Minibinder variants against a LUD domain-containing protein

The starting design is a 92-residue minibinder against a LUD domain-containing protein from the Bacteroidota/Chlorobiota group. All structures and binding outcomes here are computed, not measured.

Target sequence: MDDRSKIIANIQNALKKESTKKSPKPDFTANIYTKPAHDDLAILFAENLKNIQGNFCFCEDEKDFLMNLSALIQYKKTTDVYVWEKELQSIMDLTDISYKKDDENFLKAEIGITTCEMLIARDGGVLVSSRQKAGRRLTVYPHIHIVVAFTSQLVYDVETALGKIRQKYKNMPSMISFINGPSRTADIEKTLVLGAHGPKELHVFLIEDMLGE

Starting design: NFYTFNLVIEFEDIDDDDDEEFIMKFFAEVLDYLIDLMYDEDKDPEDIAEEMKEFIEELEDEFDDNKDFKIDPFFHVDDDGNIYVYLVFSSN

Predicted complex (target, then binder):
């Protein structure tokens, strides 16, 4: 049975019996006593993200994140930095890093900074959804997309991540996007109509939040 | 030379737990197939998009009318060779 026929059979079985492919590693979010295994997922994610031309920065804590973020923004020599999510705004307000949050001028953005739902270690992928304030627009229009994530958001594969999204939200998000490399869209309808190009750069800052617990 | 992709799902009026679970498994399997195609050195983005179109059409032909939803697929390859697969799931 070739790979295509196997995939079709798996879908047919899911329609009848709900079988699916197994991950070679367990879901680390269900087992808090295996915290050192998150380093393995972080390494795997970083390797796979780099293989698909993403940029990766591991950060020991929020201070380390802000120091590395500031260095990147200085290197890009821009003030057109947009942040719409209040969690990120609160962290950045503790520093002198300037950012914008308006709706009127965001098409001028050089840098858009967002969170994500999950990071997918097996593929180097970033999962975002419509439940995040930035998710439909800031992931598409800026030239540079910066994703801020925590080690607790690492999972091995997309099936595990989708299961967690189902548990997290009473009603499923109206949109879920898997971003594999520098990303074009959470709002594909408008992007495709306008012929817009997505971001040329993707940077993932991964902040440690599980070691020492 | 390297190509990126986005696989996007949208939901319209889907709130049955069994349908949501099937759609999530469908998404995961379609993603696995797309990733396998992306790593095939003999395929360019247009070949990949055509194979994805044929794959989704084959699945639609196999799709059981007893499910309470339908799939509206959309495929796009942009000028840089990036691939977009957009699947809208809606209630029948």
């Amino acid at each position: 049975m070739d790979d295509r026929s196997k995939i079709i059979a798996n879908i047919q079985n899911a329609l009848k019996k709900e079988s699916t492919k197994k991950s070679p590693k367990p879901d680390f979010t269900a087992n808090i006593y295996t915290k050192p295994a998150h380093d393995d997922l972080a390494i795997l994610f970083a390797e796979n993200l780099k293989n698909i031309q993403g940029n990766f920065c591991f950060c020991e804590d929020e201070k380390d994140f802000l120091m590395n973020l500031s260095a990147l923004i200085q290197y890009k020599k821009t003030t057109d930095v947009y942040v719409w999510e209040k969690e990120l705004q609160s962290i950045m307000d503790l520093t002198d890093i300037s950012y914008k949050k308006d709706d009127e001028n965001f098409l001028k953005a050089e840098i858009g900074i967002t969170t994500c739902e999950m990071l997918i270690a097996r593929d180097g992928g970033v999962l975002v959804s419509s439940r995040q304030k930035a998710g439909r627009r800031l992931t598409v229009y800026p030239h540079i997309h910066i994703v801020v994530a925590f080690t607790s958001q690492l999972v091995y594969d997309v099936e595990t991540a989708l299961g967690k999204i189902r548990q997290k939200y009473k009603n499923m998000p109206s949109m879920i996007s898997f971003i594999n490399g520098p990303s074009r869209t959470a709002d594909i309808e408008k992007t495709l109509v306008l012929g817009a190009h997505g971001p040329k750069e993707l940077h993932v800052f991964l902040i440690e939040d599980m070691l020492g617990e | 030379n390297f190509y990126t992709f986005n696989l996007v799902i949208e939901f319209e009026d889907i709130d049955d737990d069994d349908d949501e679970e099937f759609i999530m498994k469908f998404f995961a399997e379609v993603l696995d197939y797309l990733i396998d195609l992306m790593y095939d050195e003999d395929k360019d983005p247009e070949d990949i998009a055509e194979e994805m179109k044929e794959f989704i059409e084959e699945l639609e032909d196999e799709f059981d009318d007893n499910k309470d939803f339908k799939i509206d697929p959309f495929f796009h390859v942009d000028d840089d060779g990036n691939i977009y697969v957009y699947l809208v799931f809606s209630s029948n």

The binder's first strand pairs with the target through backbone hydrogen bonds to target Ser174, Ile176, Phe178 and Asn180. Its first helix covers target Ile11, Leu15, Val158 and Leu162, and its second rests against target Ile7 and Ile8. Each variant is made from, and compared with, the incumbent, the best design so far.

L7V shortens a first-strand residue whose backbone bonds to target Phe178. Given this swap, the binder is predicted to bind about as well, so the incumbent stays. Val7 keeps the bond, which probably needs no particular side-chain length.

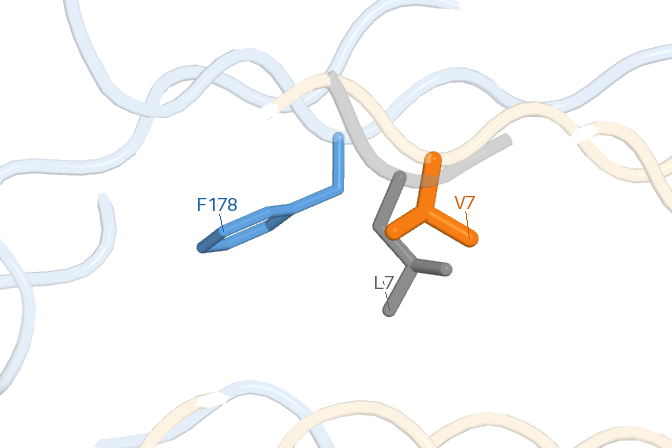
L7V beside target Phe178, with the old side chain gray, the new one orange and target residues blue. In every panel, a dashed line is a polar contact in that particular model; the text follows the consensus of the predictions, so the two can differ.

K25R changes a first-helix lysine that only grazes target Ala14, Glu18 and Ser19. As a result of the swap, predicted affinity holds, and the incumbent stays. Arg25 finds no lasting partner, suggesting a peripheral position.

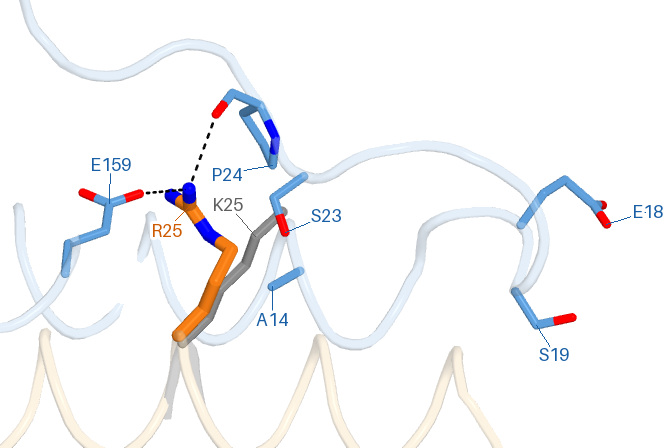
K25R with target Ala14, Glu18 and Ser19.

M24Q and Y33K come together in the first helix, where Met24 lies against target Leu162, Arg166 and Met172, and Tyr33 against target Arg4 and Ile7. The pair greatly weakens predicted affinity and is dropped. Gln24 keeps those neighbors and bonds to the backbone of target Leu162, while Lys33 has no stable contact. Lost hydrophobic packing at either site could be responsible.

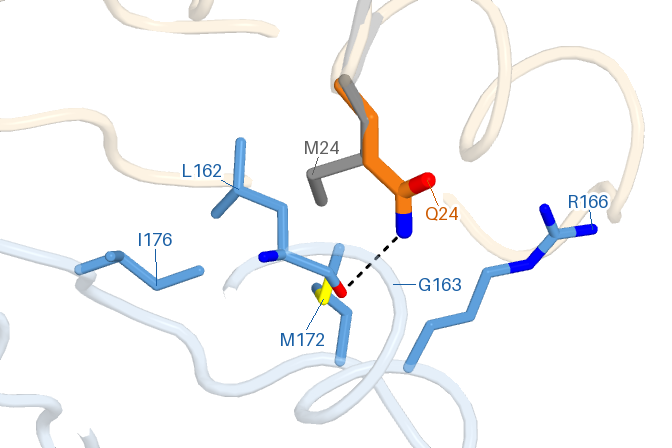
M24Q with target Leu162, Arg166 and Met172.

M24N alone replaces the same methionine between target Leu162, Arg166 and Met172. On evaluation, it hurts modelled binding and is dropped. Asn24 reaches only target Met172, and the pose shifts. A short polar side chain seems unable to fill this site.

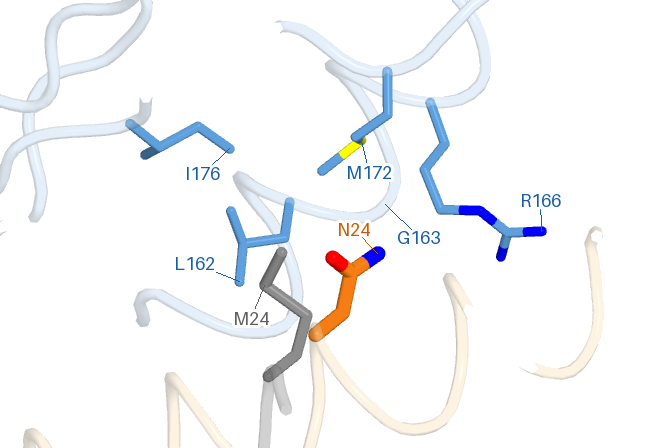
M24N with target Leu162, Arg166 and Met172.

E21L removes a first-helix negative charge close to target Glu18. With it introduced, predicted affinity holds steady, and the incumbent stays. Leu21 just brushes target Arg166, and the like-charge pairing apparently costs little.

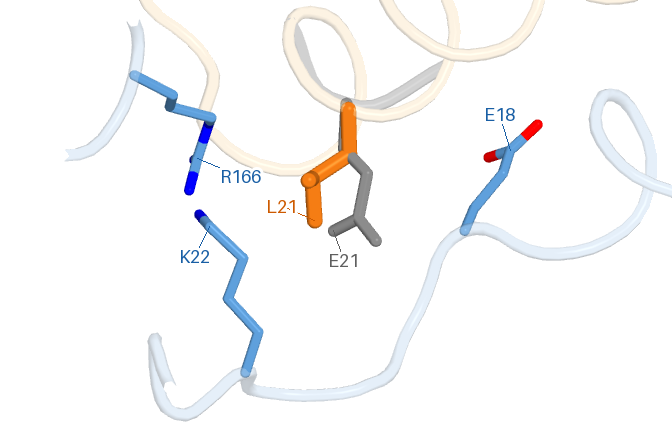
E21L with target Glu18, Lys22 and Arg166.

F22T and D79W change a first-helix ring resting on target Leu15 and a loop residue with no regular partner. Given both, the binder is expected to bind worse, so neither is kept. Thr22 loses contact, Trp79 meets target Lys190, and the pose shifts. Losing the ring is a plausible cause, but the swaps are not separated.

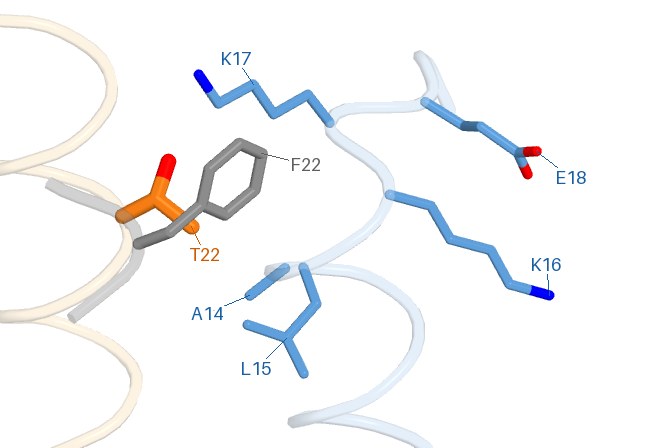
F22T with target Ala14, Leu15 and Lys16.

F22R alone replaces that ring on target Leu15. As a result, predicted affinity decreases, and Phe22 stays. Arg22 lies along target Ala14 through Lys17 and bonds to their backbone, while binder Ile9 loses its packing against target Ile176. The new polar contacts appear a poor substitute for an aromatic ring on leucine.

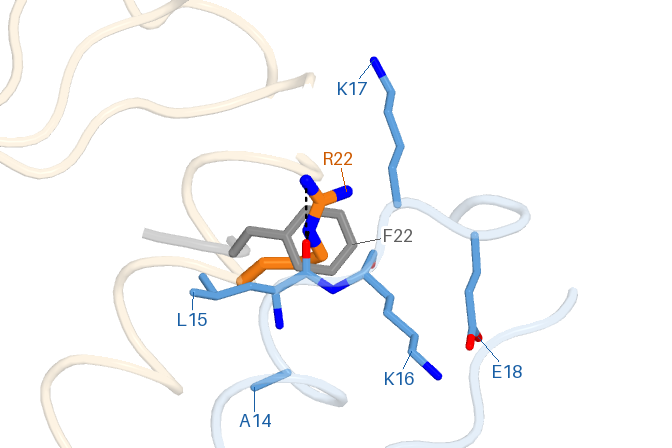
F22R with target Ala14, Leu15, Lys16 and Lys17.

I35D changes a first-helix residue that sits against target Asp123. It sharply weakens predicted affinity and is dropped. No reliable pose emerges, so new contacts cannot be read, but repulsion between the two aspartates is a reasonable guess.

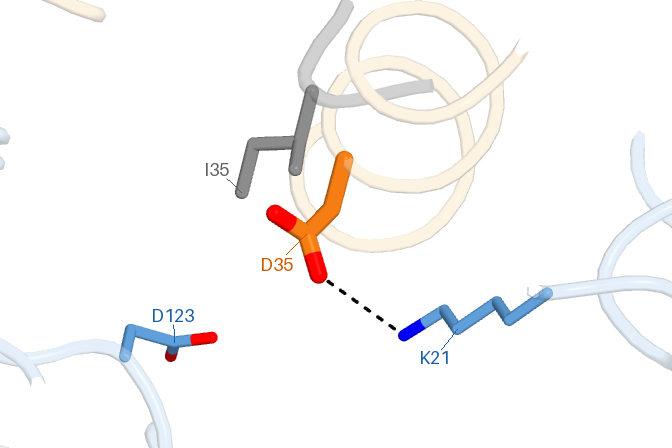
I35D with target Lys21 and Asp123.

F2P alters the binder's opening loop, where Phe2 touches target Ile52 and Gln53. On evaluation, it helps modelled binding, and this variant becomes the incumbent. Pro2 trades those contacts for a backbone hydrogen bond to target Arg184. Proline restricts the backbone and may steady the loop leading into the paired strand.

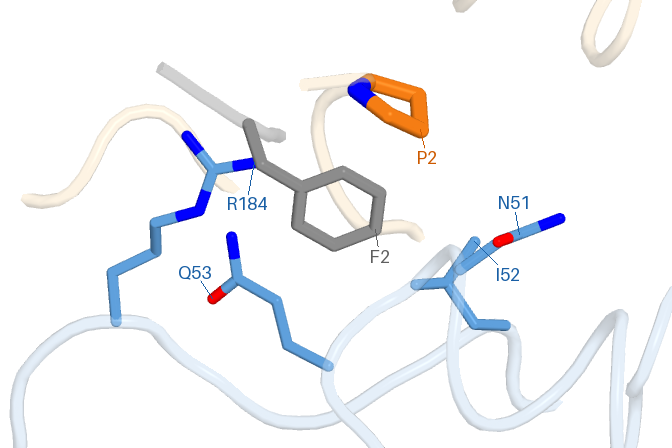
F2P with target Ile52, Gln53 and Arg184.

D17E lengthens a first-helix residue whose backbone bonds to target Arg166. With it introduced, computed affinity is about level, and the incumbent stays. Glu17 forms a salt bridge with the same arginine, perhaps an even exchange of polar contacts.

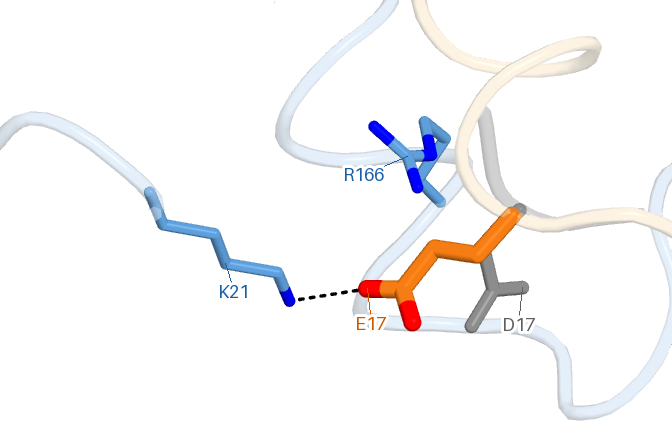
D17E with target Lys21 and Arg166, the old binder laid onto the new pose.

H76W enlarges a second-strand residue touching target Leu194. Given this swap, the binder is predicted to bind worse, so His76 stays. Trp76 meets target Leu192, Val193 and Gly195 instead. The contacts do not explain the decline.

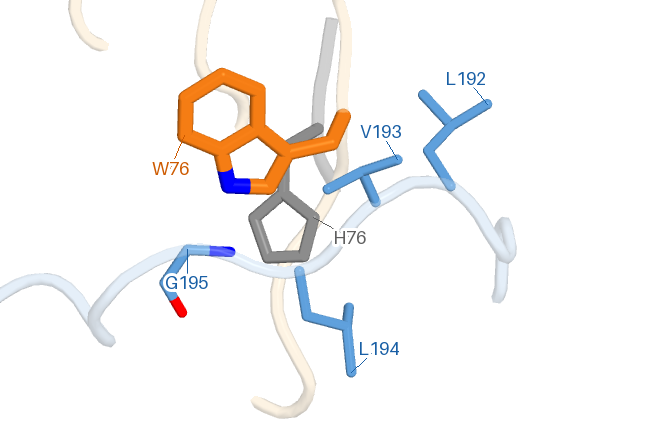
H76W with target Leu192 through Gly195, the old binder overlaid on the new pose.

E21N and D79N neutralize two binder acids: Glu21, now skimming target Arg166, and Asp79, now against target Lys190. As a result, predicted affinity decreases, and both are dropped. Asn21 hydrogen-bonds to target Arg166, Asn79 loses contact, and the pose shifts, taking binder Ile9's side chain off target Ile176. Since E21L is tolerated, losing the charge at position 21 is unlikely to be the whole cause.

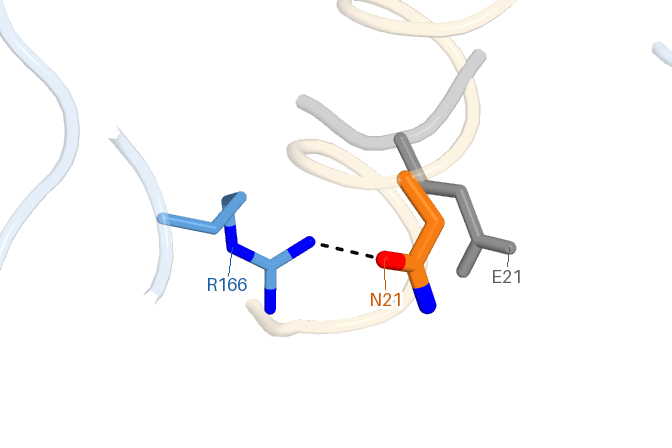
E21N with target Arg166, the old binder overlaid on the new pose.

D17P replaces the aspartate whose backbone bonds to target Arg166. It leaves predicted affinity about as is, and the incumbent stays. Pro17 keeps that bond. Taken with D17E, this suggests the side chain here matters little.

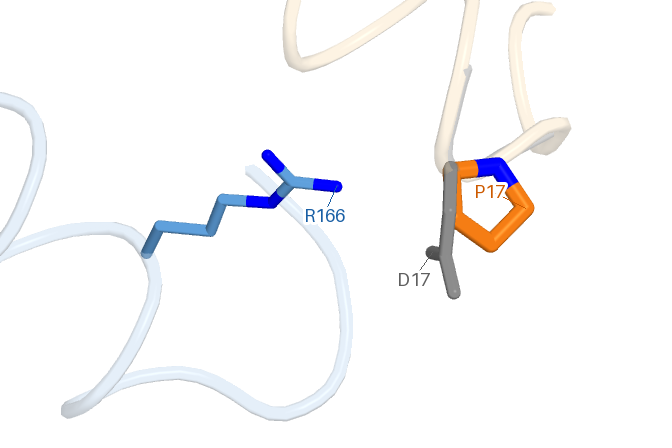
D17P with target Arg166, the old binder laid onto the new pose.

F74E and D80G change a second-strand ring on target Leu194 and a loop aspartate that bonds to target Ser183 and touches target Arg184 and Thr185. Evaluated together, they help modelled binding, and both enter the incumbent. Glu74 has no settled contact, while Gly80 bonds through its backbone to target Thr185. The pose shifts, bringing binder Asp17 into a salt bridge with target Arg166, binder Met24 against that arginine, and binder Phe27 onto target Leu127. Better seating of the first helix may explain the gain, though neither swap can be credited alone.

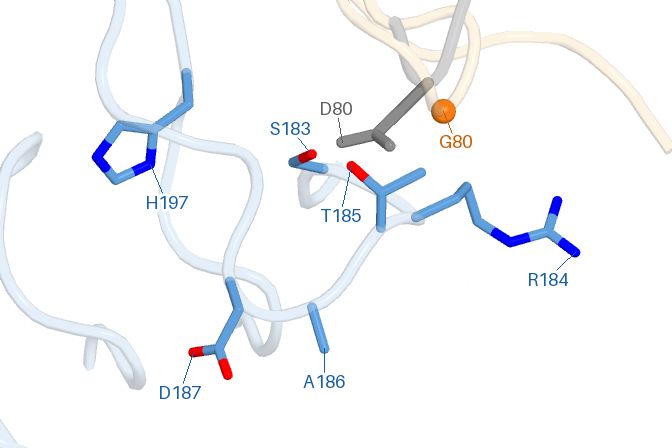
D80G with target Ser183, Arg184 and Thr185.

T4Q lengthens an opening-loop residue that lies on target Gly181 and Pro182 and bonds to the latter's backbone. With it introduced, predicted affinity falls, and Thr4 stays. Gln4 bonds to the backbone of target Ile52 instead, the pose shifts, and binder Asp78 loses its bond to target Ser183. The shorter threonine probably fits this target loop better.

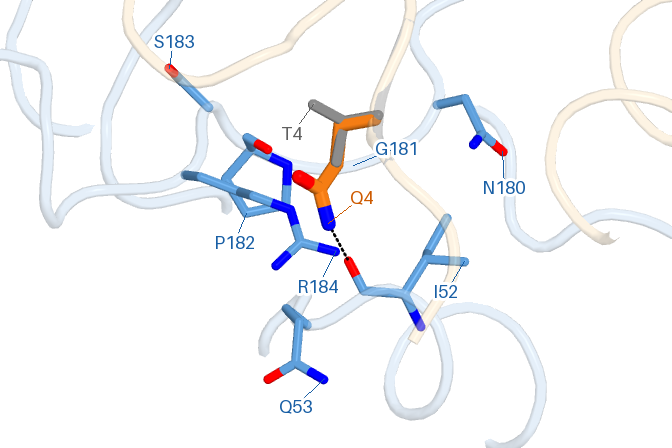
T4Q with target Ile52, Gly181 and Pro182, the old binder overlaid on the new pose.

F11K changes a first-strand residue that touches target Met172, Ser174 and Ile176 and pairs with the serine's backbone. Given this swap, the binder is predicted to bind better, and the variant becomes the incumbent. Lys11 keeps all but the Ile176 contact. Binder Glu20 gains a hydrogen bond to the backbone of target Met172 and binder Ile23 settles against that methionine, while binder Asp17 and Glu20 lose their salt bridges to target Arg166. Removing the ring may let the helix close around target Met172.

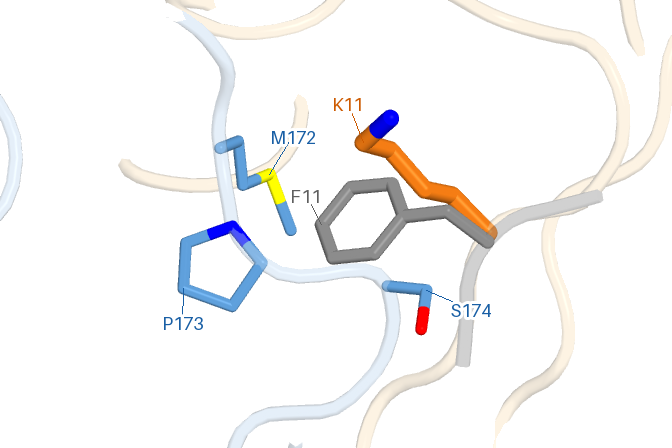
F11K with target Met172, Pro173 and Ser174, the old binder laid onto the new pose.

The best design carries F2P, F11K, F74E and D80G. It is predicted to bind far better than the start, with a confidently modelled interface.

Final design: NPYTFNLVIEKEDIDDDDDEEFIMKFFAEVLDYLIDLMYDEDKDPEDIAEEMKEFIEELEDEFDDNKDFKIDPEFHVDDGGNIYVYLVFSSN

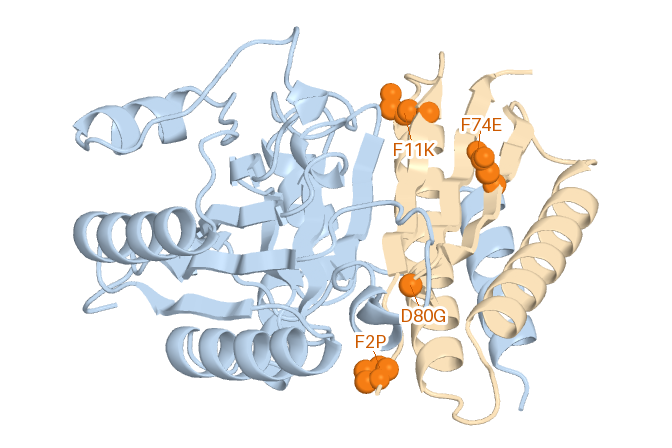
The final complex, with the target pale blue, the binder pale orange and side chains that differ from the start as orange spheres.

The predictions favor a binder that pairs a strand, through positions 5, 7, 9 and 11, with the backbone of target Ser174 to Asn180. That pairing tolerates valine at 7, and lysine is preferred to phenylalanine at 11. Alongside it, they favor a hydrophobic helix face: an aromatic ring at 22 for target Leu15, a long nonpolar chain at 24 for target Leu162 and Met172, and isoleucine over an acid at 35. Binder Phe27, Leu31 and Tyr33 extend that face, and binder Glu10, Asp32 and Glu58 form salt bridges with target Arg136, Arg122 and Arg4, though none of these is tested alone.

Around the edges, the predictions favor proline at binder position 2, threonine at 4, and glutamate at 74 together with glycine at 80, while 17 and 25 are indifferent to the swaps tried. They argue against polar replacements at 22 and 24, a negative charge beside target Asp123, and bulkier residues at 4 and 76, even where these make new contacts.